# Antibody Fv designs against an Acidobacteriota Smr domain-containing protein

Target sequence: MSLTIKTVNLKSDMPSVEEALQRLARELAIARKENVTLLKIIHGYGSTGAGGDIRIAVQRRLHDQIQEGQVRGCIFGENWSKTDDTTWRLLQAHSELKSDPHLGRRNQGITVVLL

Starting Fv, with the heavy chain (HC) and light chain (LC) each numbered sequentially: VH: EVQLVESGGGLVQPGGSLRLSCAASGFDFSDYRMHWVRQAPGKGLEWVASINTRSGSTYYADSVKGRFTISADTSKNTAYLQMNSLRAEDTAVYYCARIDAEKGIGFLVYWGQGTLVTVSS VL: DIQMTQSPSSLSASVGDRVTITCRASQSIGTWLAWYQQKPGKAPKLLIYSADNLVSGVPSRFSGSRSGTDFTLTISSLQPEDFATYYCQQREGVTFTFGQGTKVEIK

This is the structural model for those sequences.
């Protein structure tokens, strides 16, 4: 199965939470129009590993979008590694993802969205 | 621990009414869309209805539109399925279910045990 | 409305066999498809979502694939605990459509 993959950075230029969520909405709309199948979102996280305000807000918004069928699912960044069963099987099906620089870092600053 | 417990099933005559309940615990009920799925004896699964417990937005399968009403009471963490004008083909085990948004899974992961509705004269 | 045609309706297989179950969507659904396993008297269990993403804890012998509107669940080496009924399920927004089911029986 062919993937169309895009990466977006929601924390560029130190946005407010509201600005980051507005950018998320625009990038999701663009990704759907372009038939992107996997959207890697860079959102950052807090100093204690509990997550930052942008991370929490983005993940809550994606939670709602999953509920309403606007995205098929997510792999949260702490699970973006070869030790995660879902991630590992995605890598077996789509070997081009093995070169992703965030893979294996359990990077809480990203979320991978399945469109 | 996420738990969903259906109740209210039983025997009812054609044309009758019945209200099912789905009591939820172990998660923030107002964060989820709740679903009803039914299975006639010896048959496959059929999605019936859903409700966004926060907004109240509802959707129904064509087979039940106009006869069934889904609702939710967030103060009781309970979803309801009001079934009116029941027909023999509504005989089924009724499950409530939700997705696993914490794991980012947009398909039904948590299911109750089911409650049997029998529509028979 | 989107119809999901699942085949076969039943099959007999032995432990160790490779088992393939298919679903065809009546129109394009992208990868908005899941596979469930159901044993008698139990609620369904989600195995695979978004066509090919395996749920955590599901054995690696299960896999999903898509070719256009044709979706496949494969069990690479059937185990005794895999004898069950399998359903595909499409999602469109907030609504779901199930296939008719495939009963996998011991030969």
């Amino acid at each position: 199965m062919s993937l169309t993959i895009k990466t977006v950075n929601l924390k560029s230029d130190m946005p407010s939470v509201e600005e980051a969520l507005q950018r998320l909405a625009r990038e999701l709309a663009i990704a759907r129009k372009e038939n992107v199948t996997l959207l890697k979102i860079i959102h950052g996280y807090g100093s204690t590993g509990a997550g930052g305000d942008i991370r929490i807000a983005v993940q809550r918004r994606l939670h709602d979008q999953i509920q309403e069928g606007q995205v098929r699912g997510c792999i949260f960044g702490e699970n973006w590694s070869k030790t995660d069963d879902t991630t590992w099987r995605l890598l077996q099906a789509h070997s081009e993802l093995k070169s992703d620089p965030h893979l294996g870092r359990r990077n809480q600053g990203i979320t991978v969205v399945l469109l | 621990e996420v738990q969903l417990v259906e109740s209210g099933g039983g025997l009812v005559q054609p044309g009758g009414s019945l209200r099912l309940s789905c009591a939820a615990s172990g998660f923030d009920f107002s964060d989820y869309r709740m679903h009803w799925v039914r299975q006639a004896p010896g048959k496959g699964l059929e999605w019936v209805a859903s409700i966004n417990t926060r907004s109240g937005s509802t959707y129904y399968a064509d087979s039940v539109k106009g006869r069934f009403t889904i609702s939710a009471d967030t103060s009781k963490n309970t979803a309801y399925l009001q079934m009116n004008s029941l027909r023999a083909e509504d005989t089924a085990v009724y499950y409530c279910a939700r997705i696993d948004a914490e794991k980012g899974i947009g398909f039904l992961v948590y299911w109750g045990q089911g409650t049997l509705v029998t529509v028979s004269s | 409305d989107i119809q999901m045609t699942q085949s076969p309706s039943s099959l007999s297989a032995s432990v160790g066999d490779r088992v393939t179950i298919t679903c065809r969507a009546s129109q394009s659904i992208g990868t908005w498809l899941a596979w469930y396993q159901q044993k008698p008297g139990k609620a369904p269990k989600l195995l695979i979502y978004s066509a090919d993403n395996l749920v955590s804890g599901v054995p690696s012998r299960f896999s999903g694939s898509r070719s256009g509107t044709d979706f496949t669940l494969t069990i690479s080496s059937l185990q005794p605990e895999d004898f069950a009924t399998y359903y595909c399920q499409q999602r469109e927004g907030v609504t779901f459509t199930f296939g008719q089911g495939t009963k996998v029986e011991i030969k």

All structures and outcomes here come from computation, with no affinity measured.

## CDR-H3 and the light-chain loops

The first step combined HC I99L with LC D52P and gave a better predicted binder. In CDR-H3, I99 had packed against target I66 and Q67, whereas leucine kept only I66. In CDR-L2, proline merely grazed the target, as aspartate had. The contacts did not explain the gain, but both mutations entered the parent.

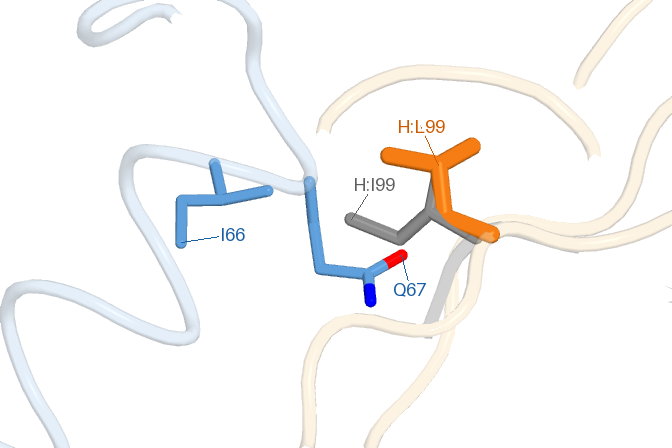
HC I99L beside target I66 and Q67, with the old side chain gray, the new one orange and the target blue. The close-ups each come from a single predicted structure, whose polar contacts are dashed; some don't hold up in repeat predictions, and the text doesn't count them.

With HC L99A, HC G104D and LC T31V, predicted affinity was far lower, and the parent stayed. No reliable pose emerged, so any explanation is tentative. Alanine may have been too short to reach target I66, and valine lacked the hydroxyl that had bonded to target R72. Aspartate put a charge where glycine had paired backbones with target C74.

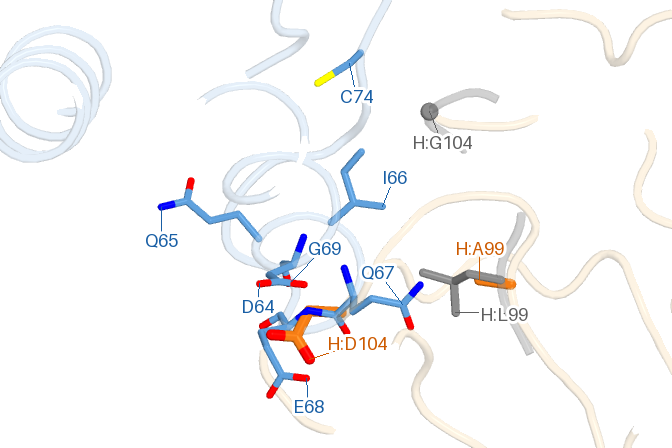
HC G104D and L99A, overlaid on the parent's pose, with target D64 through G69 and C74.

HC G104N, LC T31D and LC N53W together ranked far higher and became the parent. HC N104 bonded to the backbone of target C74, as glycine had, and added packing on target G73 and a hydrogen bond to target T86. In CDR-L1, D31 turned a hydrogen bond with target R72 into a salt bridge. LC residue 53 moved its packing from target T86 to R89, whose flat, charged group suits an aromatic ring. Any of the three could have contributed.

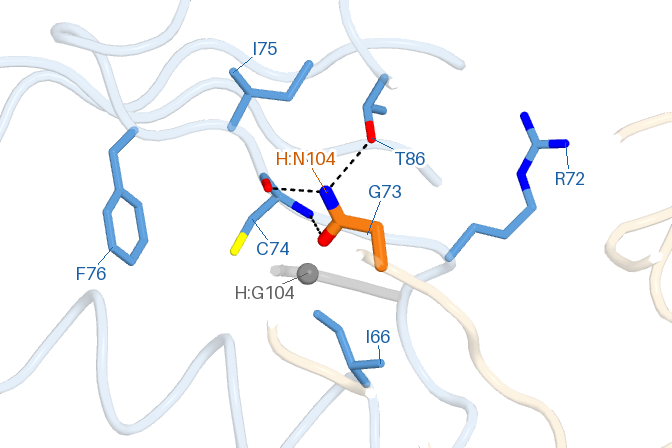
HC G104N near target G73, C74 and T86.

## CDR-H1 and the target helices

The variant carrying HC Y32W, HC E102D and LC Y49W scored far below the parent and was dropped. HC W32 packed on target H63 and Q67 just as tyrosine had, and HC D102 gained a hydrogen bond to that histidine. In the LC framework, W49 traded a hydrogen bond with target R89 for packing on T86 and L114. Its bulk may have disturbed HC N104, which lost its contacts with target G73 and T86.

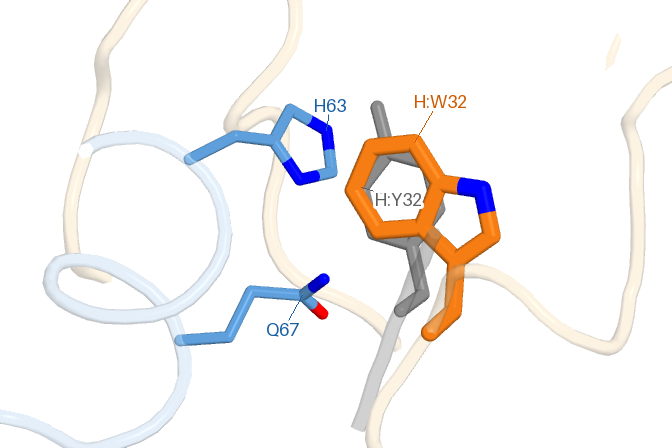
HC Y32W with target H63 and Q67.

HC Y32A, HC A101P and LC Y49F left predicted affinity about the same, and none was kept. Alanine gave up most of the tyrosine's packing, while proline in CDR-H3 added target Q67 to the existing contacts with H63 and I66. LC F49 packed on target R89 instead of hydrogen-bonding to it. Gains and losses may have cancelled.

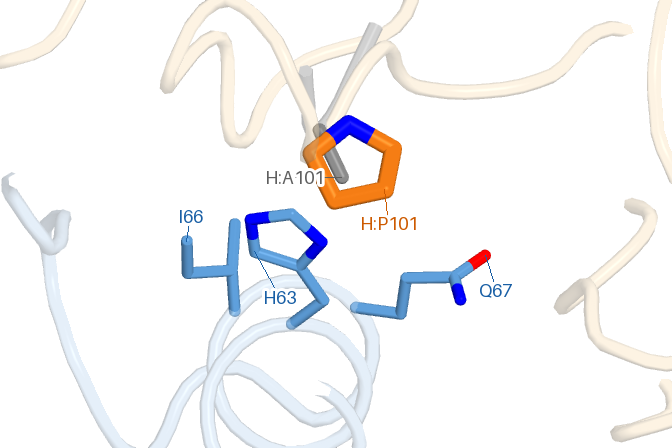
HC A101P against target H63, I66 and Q67.

Combining HC Y32Q, HC R33S and LC L54I produced a much poorer predicted binder, which was discarded. HC Q32 only brushed target Q67, and LC I54 preserved a backbone bond to target R89. HC S33 retained the backbone bond to target Q67 but lost the salt bridge to E68. Since removing the HC Y32 ring had been tolerated in the previous combination, leaving that acid without its partner was a plausible cause.

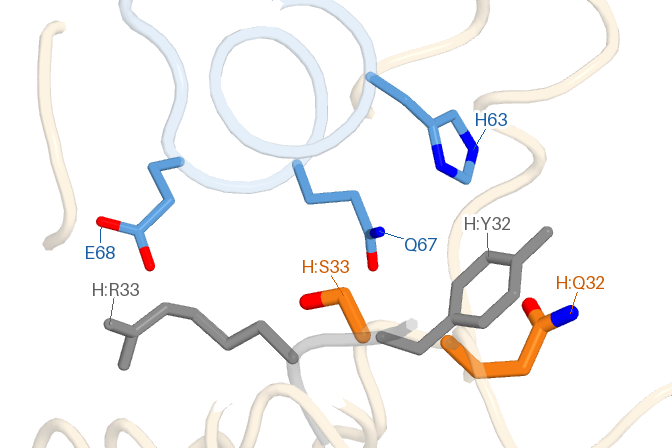
HC R33S and Y32Q near target H63, Q67 and E68.

## The target strand and R89

A step with HC N104S, LC W53D and LC L54P ranked lower and was not adopted. The shorter HC S104 still met target G73 and C74 but no longer bonded to T86. LC D53 formed a salt bridge with target R89, yet that arginine lost its hydrogen bonds to LC Y49 and to the backbone of LC residue 54. The new charge pair apparently did not make up for these losses.

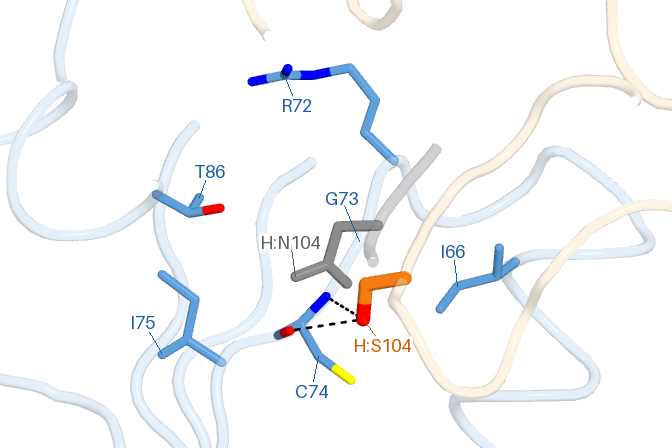
HC N104S near target G73, C74 and T86.

HC L99I with LC W32R scored level with the parent, which was retained. Isoleucine restored packing on target I66 and Q67, which leucine by then only grazed. The LC tryptophan had covered target G69, V71 and R72, and its replacement instead brought a positive charge close to R72. That looked unfavorable, though the recovered HC packing may have offset it.

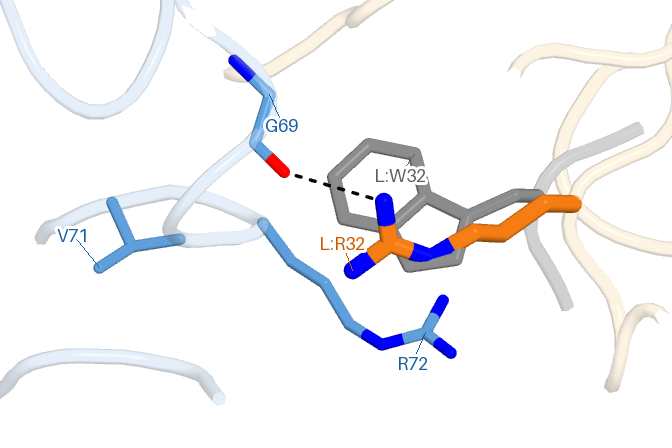
LC W32R beside target G69, V71 and R72.

## Around target D64 through E68

The combination of HC D31E, LC Y49F and LC R91T was expected to be a much weaker binder and was set aside. The longer HC E31 reached target R60 for a salt bridge but also approached the acidic D64. LC F49 packed on target T86 and lost the bond to R89. In CDR-L3, T91 made no lasting contact where arginine had bonded to the backbone of target Q67. Because LC Y49F had already appeared in a neutral variant, the other two mutations were likelier causes.

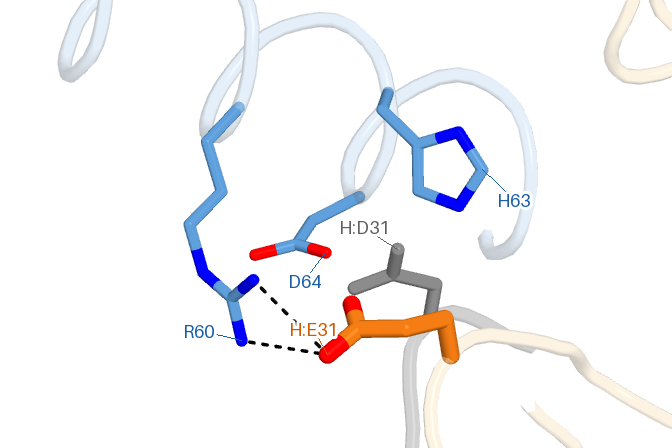
HC D31E among target R60, H63 and D64.

Predicted affinity was far lower for HC N52S with HC G106D, so neither was carried forward. The complex could not be modelled with confidence. In the parent's CDR-H2, N52 bonded to target D64 and E68, a span serine might not cover. G106 in CDR-H3 lay just within reach of target I66, where a charged side chain may not have fitted.

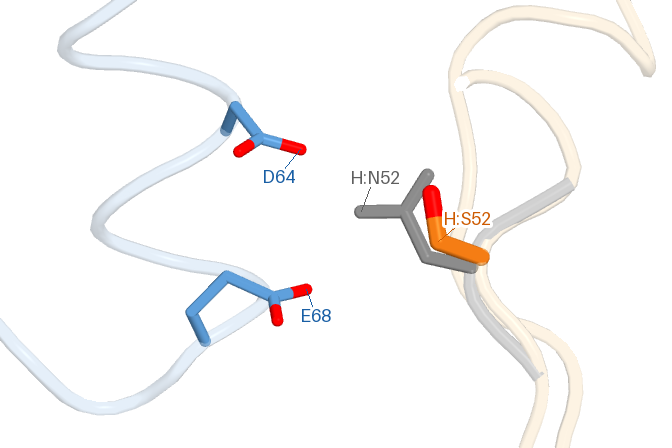
HC N52S, overlaid on the parent's pose, with target D64 and E68.

HC L99F and LC L54K also ranked far lower, leaving the parent in place. Phenylalanine packed on target Q67, but HC Y32, A101 and N104 each lost a packing contact, suggesting crowding. LC K54 lost the backbone bond to target R89 and placed a like charge beside it.

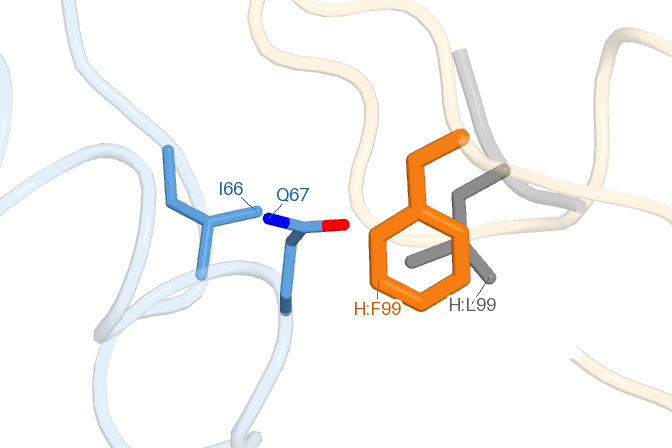
HC L99F with target I66 and Q67.

The variant with HC R33Y, HC E102T and LC Y49F was about as good a predicted binder as the parent and did not replace it. HC Y33 exchanged the salt bridge to target E68 for a hydrogen bond and packing, although HC N52 lost both of its bonds. Unlike serine, tyrosine still engaged this acid, so reach may have mattered more than charge. HC T102 remained peripheral, and LC F49 packed on target R89.

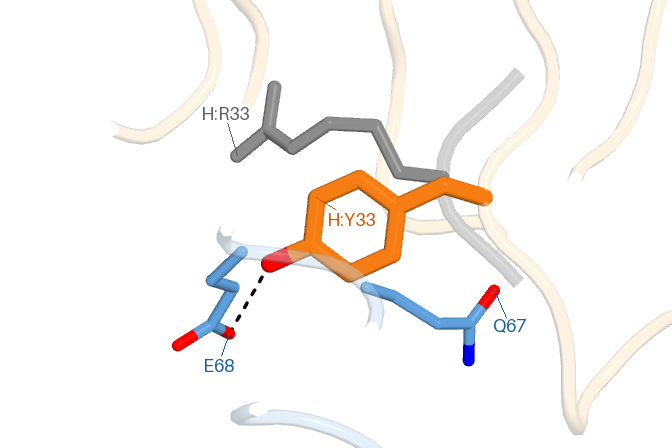
HC R33Y beside target Q67 and E68.

HC S55R, HC A101P and LC V94G scored above the parent and were all kept. In CDR-H2, S55 had made no stable contact, whereas arginine formed salt bridges to both target D64 and E68, neighbors on one helical face. HC P101 again added packing on target Q67, while LC G94 gave up valine's packing on target E68. The salt bridges were a plausible source of the gain, though no variant isolated them.

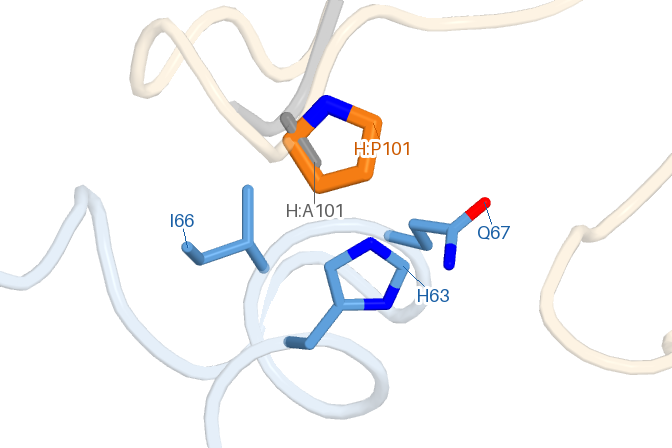
HC A101P packed against target H63, I66 and Q67.

With HC R55K, HC N104G and HC G106W, the design was a far poorer predicted binder and was rejected. No dependable pose was found. Lysine may have bridged target D64 and E68 less well than arginine, and glycine removed the side chain that had packed on target G73. Tryptophan may have been too large beside target I66.

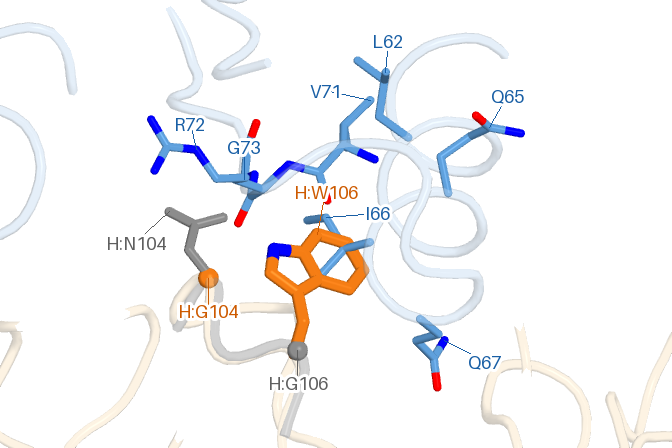
HC G106W and N104G, overlaid on the parent's pose, near target I66, Q67, R72 and G73.

## The interface as a whole

The best design carried HC S55R, I99L, A101P and G104N, with LC T31D, D52P, N53W and V94G. It ranked far above the starting Fv, and its interface was modelled with confidence.

Final Fv: VH: EVQLVESGGGLVQPGGSLRLSCAASGFDFSDYRMHWVRQAPGKGLEWVASINTRRGSTYYADSVKGRFTISADTSKNTAYLQMNSLRAEDTAVYYCARLDPEKNIGFLVYWGQGTLVTVSS VL: DIQMTQSPSSLSASVGDRVTITCRASQSIGDWLAWYQQKPGKAPKLLIYSAPWLVSGVPSRFSGSRSGTDFTLTISSLQPEDFATYYCQQREGGTFTFGQGTKVEIK

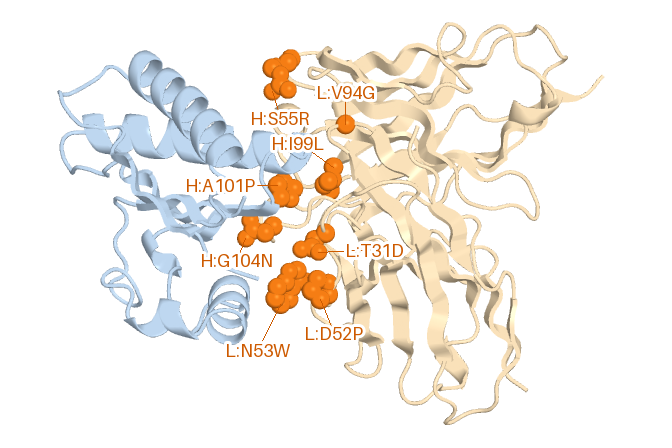
The final complex, with the target pale blue, the Fv pale orange and the changed side chains as orange spheres.

Although mutations were always tested in groups, the predictions favored matching the target's charges. Target D64 and E68 suited arginine at HC 55, asparagine at HC 52 and a long hydrogen-bonding side chain at HC 33. Target R72 suited aspartate at LC 31, while target R89 was met by LC W53, LC Y49 and the LC L54 backbone.

Between these sites, the predictions favored compact packing on target H63, I66 and Q67, with proline at HC 101 and leucine or isoleucine at HC 99. HC N104 engaged the target strand at G73 and C74, and LC R91 bonded to the backbone of target Q67 and E68.

The changes to avoid, judging from the lower-ranked variants, were replacing HC G106 or LC L54, shortening HC R33, HC N52 or LC R91, and putting alanine or phenylalanine at HC 99, aspartate at HC 104 or tryptophan at LC 49.